User: I have a target and a starting antibody Fv, and I'd like to understand what makes a binder better here. The target is the ABM domain-containing protein from a Rubrobacteraceae bacterium.
Target sequence: MFARVTQLDVRPERLHEGHREIEEHVIPALRMQVGYSGGLLLANPGGGKMLAVSLWEDEQKMHATDEASHWFRVFGADVTEGTVTDVENYEVYQARLTHPEP
Starting design, heavy then light chain: VH: EVQLVESGGGLVQPGGSLRLSCAASGFTSSRDSANWVRQAPGKGLEWVSYISANGRDTYYADSVKGRFTISRDNAKNSLYLQMNSLRAEDTAVYYCARSNFSFSDGGLTDLIVYWGQGTLVTVSS VL: DIVMTQSPLSLPVTPGEPASISCRSSQSLDGGTVVNFLDWYLQKPGQSPQLLIYLVSNRASGVPDRFSGSGSGTDFTLKISRVEAEDVGVYYCMQSLPKYTFGQGTRLEIK

Structure prediction before any mutation:
Amino acid sequence: MFARVTQLDVRPERLHEGHREIEEHVIPALRMQVGYSGGLLLANPGGGKMLAVSLWEDEQKMHATDEASHWFRVFGADVTEGTVTDVENYEVYQARLTHPEP
Amino acid sequence: EVQLVESGGGLVQPGGSLRLSCAASGFTSSRDSANWVRQAPGKGLEWVSYISANGRDTYYADSVKGRFTISRDNAKNSLYLQMNSLRAEDTAVYYCARSNFSFSDGGLTDLIVYWGQGTLVTVSS
Amino acid sequence: DIVMTQSPLSLPVTPGEPASISCRSSQSLDGGTVVNFLDWYLQKPGQSPQLLIYLVSNRASGVPDRFSGSGSGTDFTLKISRVEAEDVGVYYCMQSLPKYTFGQGTRLEIK
Repeated sequence: MFARVTQLDVRPERLHEGHREIEEHVIPALRMQVGYSGGLLLANPGGGKMLAVSLWEDEQKMHATDEASHWFRVFGADVTEGTVTDVENYEVYQARLTHPEP
Repeated sequence: EVQLVESGGGLVQPGGSLRLSCAASGFTSSRDSANWVRQAPGKGLEWVSYISANGRDTYYADSVKGRFTISRDNAKNSLYLQMNSLRAEDTAVYYCARSNFSFSDGGLTDLIVYWGQGTLVTVSS
Repeated sequence: DIVMTQSPLSLPVTPGEPASISCRSSQSLDGGTVVNFLDWYLQKPGQSPQLLIYLVSNRASGVPDRFSGSGSGTDFTLKISRVEAEDVGVYYCMQSLPKYTFGQGTRLEIK
């Protein structure tokens, strides 16, 4: 499993609205992509930085979306009044969530 | 009604400079990205430059990179193109164009929807 | 850079007859997604361009249903089921993955 990690500098006061716009418009489109396996949207406690993590079945499926992901990044920067500062790819060594629901 | 009006075109010698302006009305506009697209006389459309709605992301065609600068003033609802080191091949009608994000099942694009009437730039020795 | 190639460049048509315009890209326009980043524009004589079709097959608001688009990957087609006099102009395909690139245009004329 592979991850594309996008780092944004954001205006902290835009974080809540930016998250809502991303949830409404970006996440539904991401779920349709071939090989999309989930994601995380992280913000530091000060709210001035976000990490958008998309997870992919394999490296090939992740890289097939390199060009199309441009529009997701531009949209994310726009709604947060921010700037994309880095995009980096990772192999996922381990992922565990420990809050099971009945 | 949405309107885009370009201005600042004219006759200029090679190596000269011009600044194009585009005034928008009928938009709430804070979420619209913008473009300049040009058309040489009797020729096809050529994309020139893009600027995001917040003004922080800019892109240029290779043919103008380093010579042209796109900018915007959202308080005035205005778009600008600073053109330096002009060449004869820059002779064209320059269109201001506004985009908005189009969301579909499985995709997101920044779709060019609204166009101005254009302003003519003539670069002639 | 992605190159967009249109065929034919000139298309004389008798009113009431169908028309077909081909657009080919130098690389796939799906970008690894289930959509293809290909739009169509019409520029009528003396006018600015106007959006006709987006994401291959979606008609823009106010576009008559005699216009349709199809294709995927590198090959795309715009069809007009019955050409009318107001359809005269230059048709451009454009890719948006992610920089914008227009085809060279197809001039549709009434013969």
How does it sit?

Model: First, a caution: the structures and every verdict on binding below come from computation, and nothing has been measured. Residues are numbered sequentially along each chain. In the model, the antibody covers target helices around Glu67, Trp71 and Phe75, plus nearby loops. Heavy Phe101, Phe103 and Leu108 pack on the greasy part, including target Val74 and Phe75. Heavy Asn54 and Arg56 hydrogen-bond along target Ala77 to Gly82, and heavy Arg31 pairs with target Glu21. On the other side, light Phe37, Leu97, Pro98 and Tyr100 surround target Trp71, while light Gly32 makes a backbone-to-backbone hydrogen bond with target Ala64. This is the first reference.

User: Take heavy Phe101→Tyr + light Gly32→Thr. True or false: this mutant and the reference are predicted to bind about equally?

Model: False; the mutant is predicted to bind worse, so the reference stays. Heavy Phe101 packs on target Val74 and Phe75, and light Gly32 bonds to the Ala64 backbone. In the mutant, neither replacement settles into a position the model trusts. Tyrosine's added hydroxyl may suit that apolar patch poorly, but the two edits can't be separated.

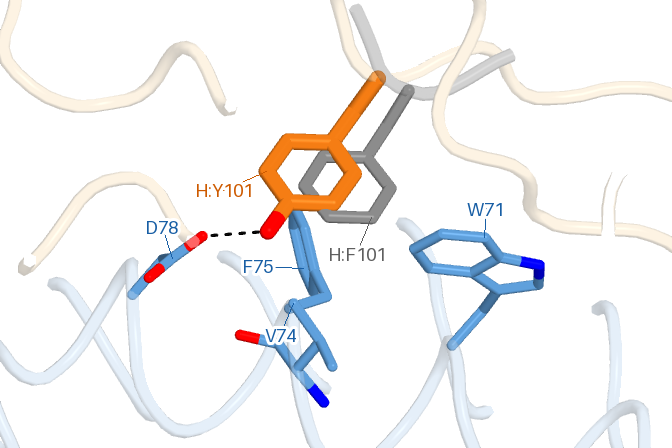
Heavy Phe101→Tyr beside target Trp71, Val74, Phe75 and Asp78, with the old side chain gray, the new one orange and the target's residues blue. Here and below, any dashes link polar atoms that lie close in one sampled model; some don't hold up in repeat predictions, and the text doesn't count them.

User: Next, heavy Arg31→Thr + heavy Phe103→Trp + heavy Asp105→Asn + light Phe37→Leu. Is this mutant worth synthesizing if I want tighter binding?

Model: Probably not; predicted binding looks unchanged, and none of the four is kept. Thr31 loses the salt bridge to target Glu21, and Leu37 loses its packing on target Ala68. Against that, Trp103 keeps target His25 and Phe75 and adds Val26, Ala29 and Phe72. Asn105 only grazes target Met32, as Asp105 did. The larger aromatic surface may offset the losses.

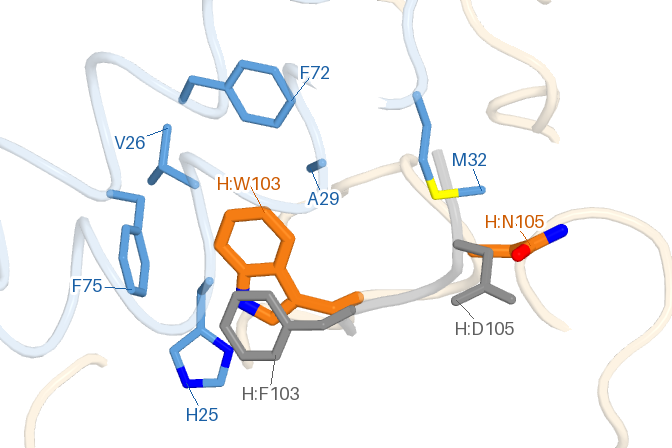
Heavy Phe103→Trp and Asp105→Asn near target His25, Val26, Ala29, Met32, Phe72 and Phe75.

User: What about heavy Asn54→Ser + light Ser96→Asp? Can the pair be regarded as beneficial for engaging the target?

Model: No, it is predicted to be inconsequential, so the reference is unchanged. The Asn54 side chain hydrogen-bonds to the backbone of target Ala77 and Gly82, and its own backbone bonds to target Asp78. Ser54 keeps only a light touch on Asp78. Light Asp96 holds the same backbone hydrogen bond to target Trp71 that Ser96 made. The contacts don't show why losing the Asn54 bonds costs so little.

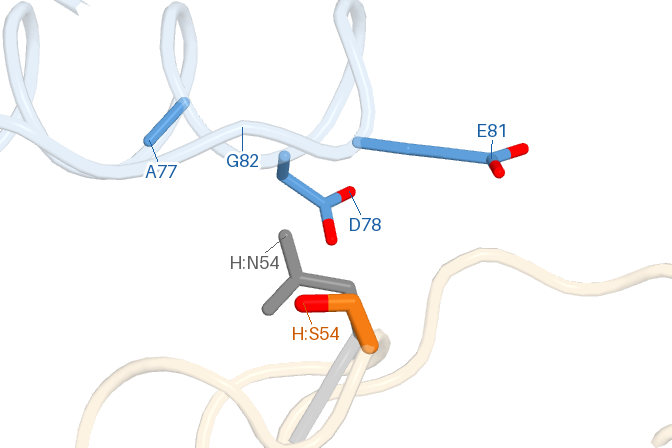
Heavy Asn54→Ser facing target Ala77, Asp78, Glu81 and Gly82.

User: And light Thr33→Ser + light Phe37→Tyr: does this mutant bind more tightly than the reference, by prediction?

Model: No, predicted binding is essentially unchanged, and neither edit is adopted. Ser33 still packs on target Gln33, and Tyr37 still packs on target Ala68 and Trp71. Light Gly32 gains a backbone-to-backbone bond with target Val34. Both swaps are conservative, which probably explains the even result.

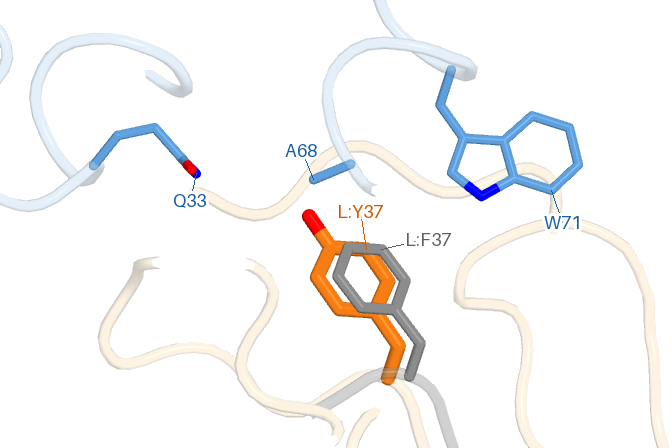
Light Phe37→Tyr near target Gln33, Ala68 and Trp71.

User: Now heavy Gly107→Arg + heavy Leu108→Pro + light Tyr100→Leu. Does this mutant gain or lose predicted affinity?

Model: It loses affinity, and by a large predicted margin; the reference stays. Leu108 packs on target Trp71, Phe72 and Phe75, Tyr100 packs on Trp71, and Gly107 only brushes Ala29. None of the three replacements is placed reliably. Proline's rigidity and arginine's bulk and charge could both disturb the heavy loop, but the trio can't be untangled.

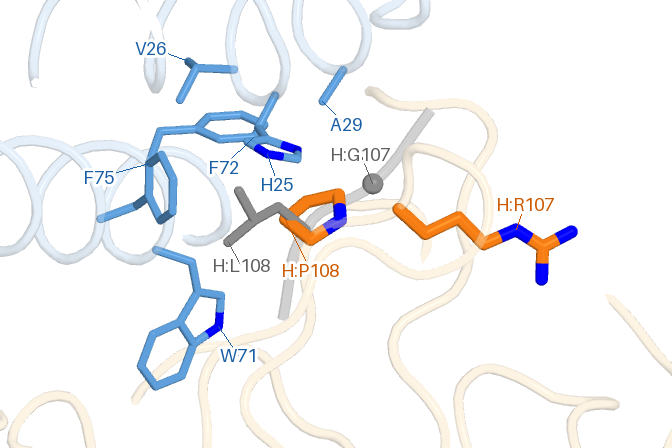
Heavy Leu108→Pro and Gly107→Arg around target His25, Val26, Ala29, Trp71, Phe72 and Phe75.

User: Light Ser96→Asp + light Pro98→Asn. True or false: the mutant and the reference are predicted to bind about equally?

Model: False; the mutant is predicted to bind better, and both edits carry forward into a new reference. Pro98 packs on target Glu67, His70 and Trp71. Asn98 gives up the last two but hydrogen-bonds to Glu67, where light Gln27 now bonds as well. Asp96 keeps the backbone bond to Trp71, while light Phe37 loses its packing there. A polar amide plausibly suits the charged Glu67 better than proline does.

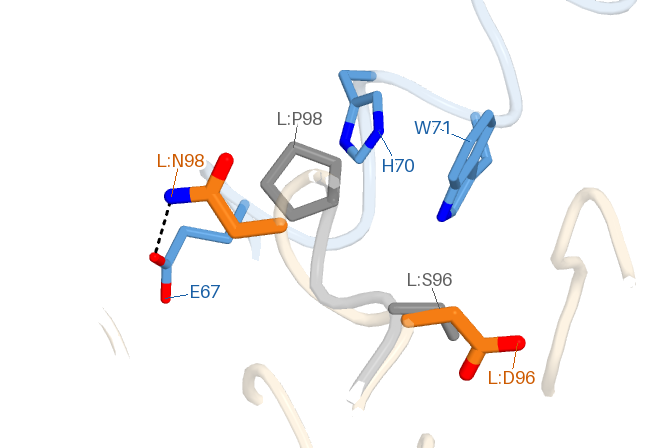
Light Pro98→Asn and Ser96→Asp beside target Glu67, His70 and Trp71.

User: From there, heavy Arg56→Leu + heavy Phe103→Leu. Is it worth synthesizing for tighter binding?

Model: No, it is predicted to bind far worse, so the reference holds. Arg56 uses its side chain to hydrogen-bond to the backbone of target Glu81 and packs on Gly82; Phe103 packs on His25 and Phe75. Neither leucine finds a dependable position. Leucine's side chain cannot hydrogen-bond, a likely handicap at 56, though the share owed to each edit is unknown.

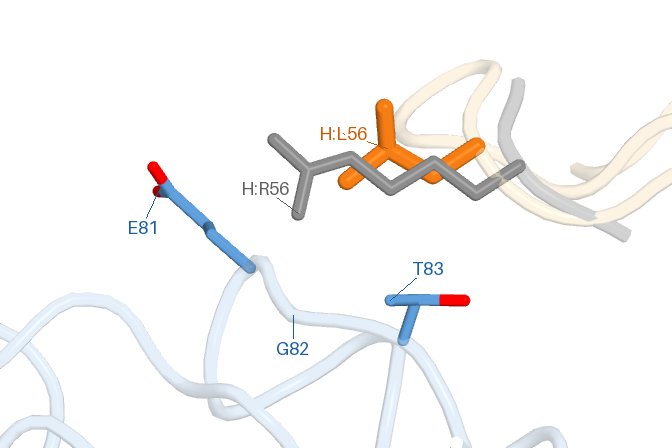
Heavy Arg56→Leu near target Glu81, Gly82 and Thr83.

User: Heavy Asp105→Gly + light Phe37→Tyr: can that be regarded as beneficial for engagement?

Model: Yes, it is predicted to be beneficial, and both edits join the reference. The contacts hardly explain it, though. Gly105 just grazes target Met32, where Asp105 has no steady partner. Tyr37 packs on target Ala68 as Phe37 did, and light Val34 loses Met32. The same tyrosine came with no predicted change earlier, so it can't be given the credit here.

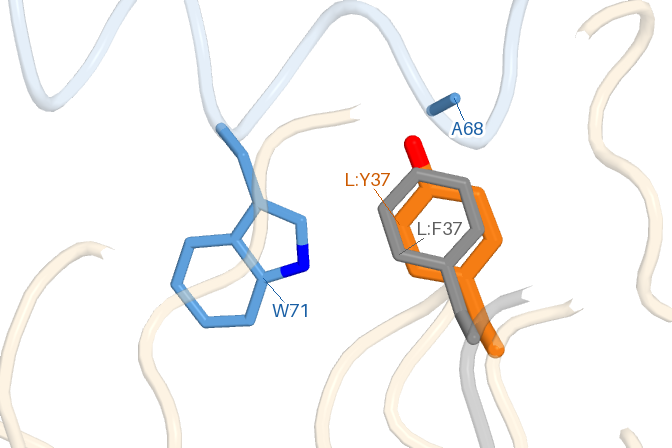
Light Phe37→Tyr with target Ala68 and Trp71.

User: Heavy Phe101→Trp + light Asp96→Leu. Does this mutant bind more tightly than the reference in the predictions?

Model: No; predicted binding is weaker, and the reference stands. Trp101 keeps target Val74 and Phe75 and adds Trp71, while Leu96 keeps the backbone bond to Trp71. Elsewhere, heavy Leu108 trades Trp71 for Val26, light Gly32 and Val34 gain backbone bonds to target Val34 and Met32, and heavy Gly106 loses its backbone bond to target Gln33. Perhaps the bulkier Trp101 disturbs its neighbours; the extra contact certainly brings no predicted gain.

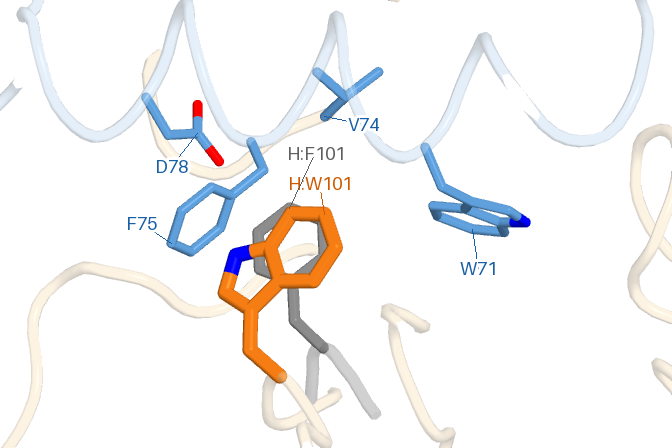
Heavy Phe101→Trp among target Trp71, Val74, Phe75 and Asp78.

User: Heavy Arg56→Lys + heavy Asp57→Ser + heavy Ser102→Ile + light Lys99→Leu. Does affinity go up or down, by prediction?

Model: It gains affinity, and all four edits enter the new reference. Arg56 bonds to target Thr83; Lys56 instead bonds to the Glu81 backbone and packs on Gly82 and Thr83. Leu99 packs on target His70, which Lys99 only skimmed. Ser57 gives up Val74, but heavy Tyr50 and Tyr59 now reach it. Ile102, like Ser102, has no steady contact. Light Leu97 gains a backbone bond to Trp71, while Gln27 loses Glu67 and Tyr37 loses Ala68. Leucine's apolar surface may help at 99, but the gain belongs to the set.

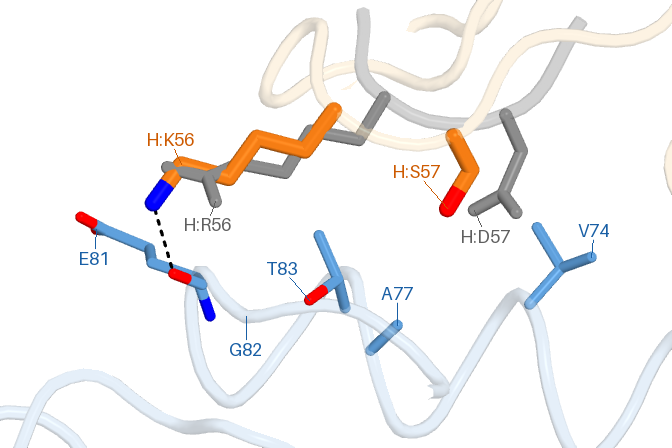
Heavy Arg56→Lys and Asp57→Ser near target Val74, Ala77, Glu81, Gly82 and Thr83.

User: Heavy Tyr50→Phe + heavy Asp110→Ser + light Leu97→Ser. True or false: predicted binding is about equal to the reference?

Model: True, about equal, so nothing is carried forward. Phe50 still packs on target Trp71 and Val74, and Ser110 still packs on Trp71. Ser97 keeps its backbone bond to Trp71 but drops Glu67 and Ala68, as expected from a smaller side chain. New hydrogen bonds from heavy Ser52 to Asp78 and Asn54 to the Gly82 backbone may compensate.

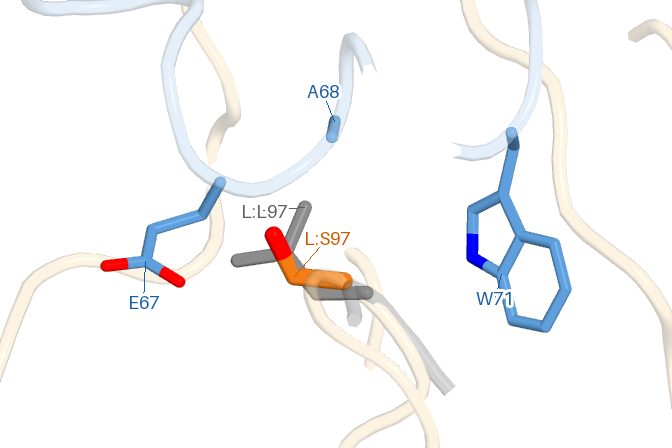
Light Leu97→Ser beside target Glu67, Ala68 and Trp71.

User: Heavy Lys56→Arg + heavy Leu108→Phe + light Gly32→Val + light Leu99→Lys. Is this one worth synthesizing for tighter binding?

Model: No, it probably binds worse, according to the predictions; the reference remains. Phe108 spreads further, adding target His25, Val26 and Ala29. Arg56 keeps the Glu81 backbone bond but loses Thr83, and Lys99 still packs on His70. Val32, however, replaces Gly32's backbone bond to Ala64 with glancing touches, and heavy Gly106 loses its bond to Gln33. Those lost bonds may outweigh the added packing.

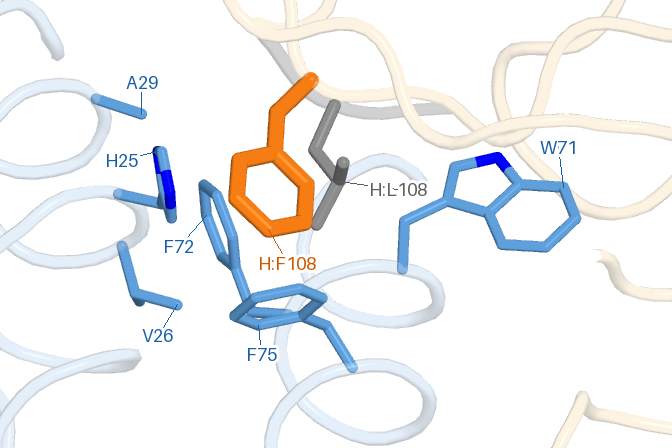
Heavy Leu108→Phe around target His25, Val26, Ala29, Trp71, Phe72 and Phe75.

User: Heavy Gly107→Val + light Asn98→Ser + light Leu99→Pro: beneficial for engagement?

Model: No, the predictions call it inconsequential, and the reference is unchanged. Ser98 keeps the hydrogen bond to target Glu67 but not the packing on Glu67 and His70. Pro99 moves from His70 to Trp71, and Val107 loses a faint touch on Phe72. Serine is polar like asparagine, which may be why the Glu67 bond survives.

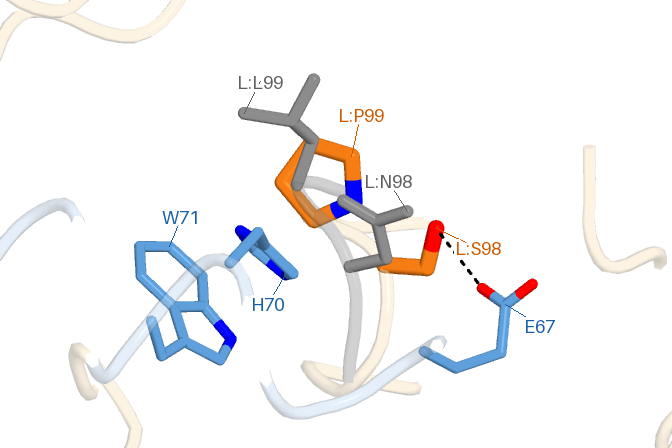
Light Asn98→Ser and Leu99→Pro near target Glu67, His70 and Trp71.

User: Heavy Gly107→Ser + light Thr33→Ser + light Leu97→Ile + light Leu99→Tyr. Is tighter binding predicted than for the reference?

Model: No, predicted binding is essentially unchanged; none of these is kept. Ile97 holds target Glu67 and Ala68 and its backbone bonds now reach both His70 and Trp71. Tyr99 packs on both of those residues too. But heavy Tyr59 loses His70 and Val74, Ser33 barely meets Gln33, and Ser107 has no steady contact. Gains and losses seem to cancel.

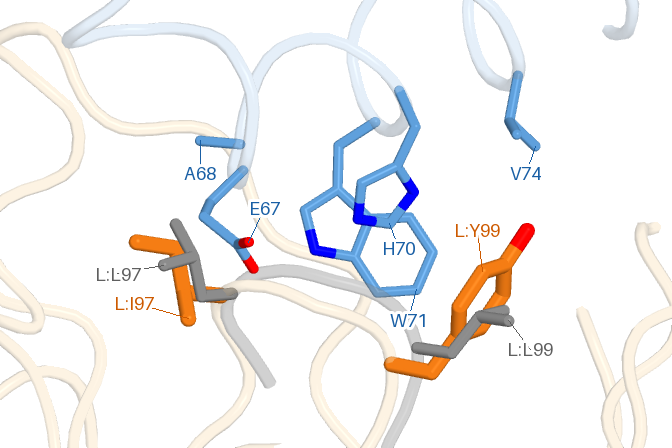
Light Leu97→Ile and Leu99→Tyr with target Glu67, Ala68, His70, Trp71 and Val74.

User: Heavy Asn54→Tyr + heavy Phe103→Leu + heavy Gly106→Trp + light Leu99→Ile. Does affinity rise or fall in the predictions?

Model: It falls, by a large predicted margin, and the reference stays. Tyr54 keeps target Asp78 but loses the Ala77 backbone bond. Leu103 barely reaches His25, where Phe103 packs on His25, Val26 and Phe75. Trp106 packs on Met32 but gives up the backbone bond to Gln33. Ile99 still packs on His70, yet Lys56 loses its Glu81 bond. Trp106's bulk may be disruptive, though no single edit can be blamed.

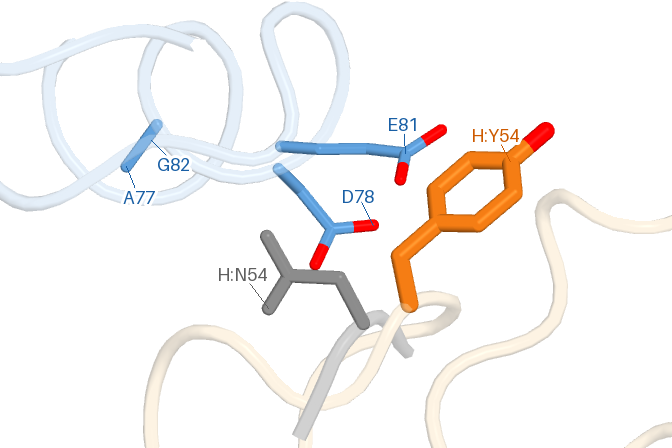
Heavy Asn54→Tyr facing target Ala77, Asp78, Glu81 and Gly82.

User: Heavy Asn54→Ser + light Thr33→Ser + light Val34→Asp. True or false: the mutant and the reference bind about equally, by prediction?

Model: False; the mutant is predicted to bind better, and all three edits are carried forward. Ser54 keeps its backbone bond to target Asp78, adds another hydrogen bond there and packs on Glu81, while losing the Ala77 backbone bond. Ser33 still packs on Gln33. Asp34 has no steady contact, where Val34 merely touched Met32. Light Tyr37 regains Ala68, but Gly32 loses its bond to Ala64. Serine's small polar side chain may fit well beside Asp78, yet the credit stays shared.

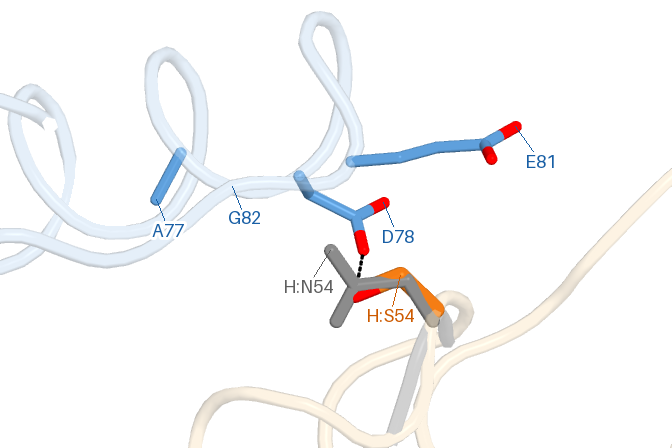
Heavy Asn54→Ser near target Ala77, Asp78, Glu81 and Gly82.

User: Which design is best overall, then?

Model: That last mutant, which is predicted to bind far better than the starting design.
Final design, heavy then light chain: VH: EVQLVESGGGLVQPGGSLRLSCAASGFTSSRDSANWVRQAPGKGLEWVSYISASGKSTYYADSVKGRFTISRDNAKNSLYLQMNSLRAEDTAVYYCARSNFIFSGGGLTDLIVYWGQGTLVTVSS VL: DIVMTQSPLSLPVTPGEPASISCRSSQSLDGGSDVNYLDWYLQKPGQSPQLLIYLVSNRASGVPDRFSGSGSGTDFTLKISRVEAEDVGVYYCMQDLNLYTFGQGTRLEIK

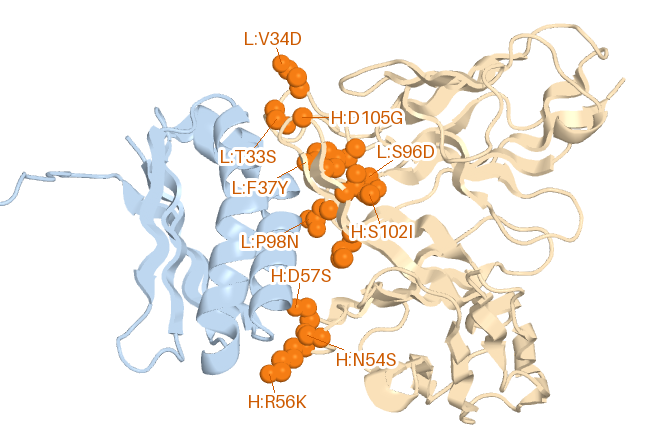
The whole final complex, target pale blue and binder pale orange, with side chains that differ from the start as orange spheres.

User: So what does this target want from a binder?

Model: The predictions favor an apolar heavy-chain core. Keep Phe at 101, since sets carrying Tyr or Trp there both fall behind. Keep an aromatic at 103: Trp holds level, while both sets with Leu do far worse. Leu108 covers target Trp71, Phe72 and Phe75; the sets with Pro or Phe there lose ground.

Along target Asp78 to Thr83, small or polar groups look best. Ser54 is in the final design, although it made no predicted difference in an earlier pairing. Lys56 can hydrogen-bond to the Glu81 backbone; Arg can too, but Leu cannot.

On the light chain, Asn98 suits target Glu67, and Ser preserves that bond. Leu99 rests on target His70, though Pro and Tyr appear tolerated. Tyr100 packs on Trp71, and the set that replaced it with Leu fails badly.

Be wary of bulk at light Gly32 and heavy Gly106, whose backbones bond to the target; every set that enlarged either is predicted to be worse. Most edits came in groups, so treat these as leanings. And don't simply chase contact: wider packing from Trp101 or Phe108 came with weaker predicted binding.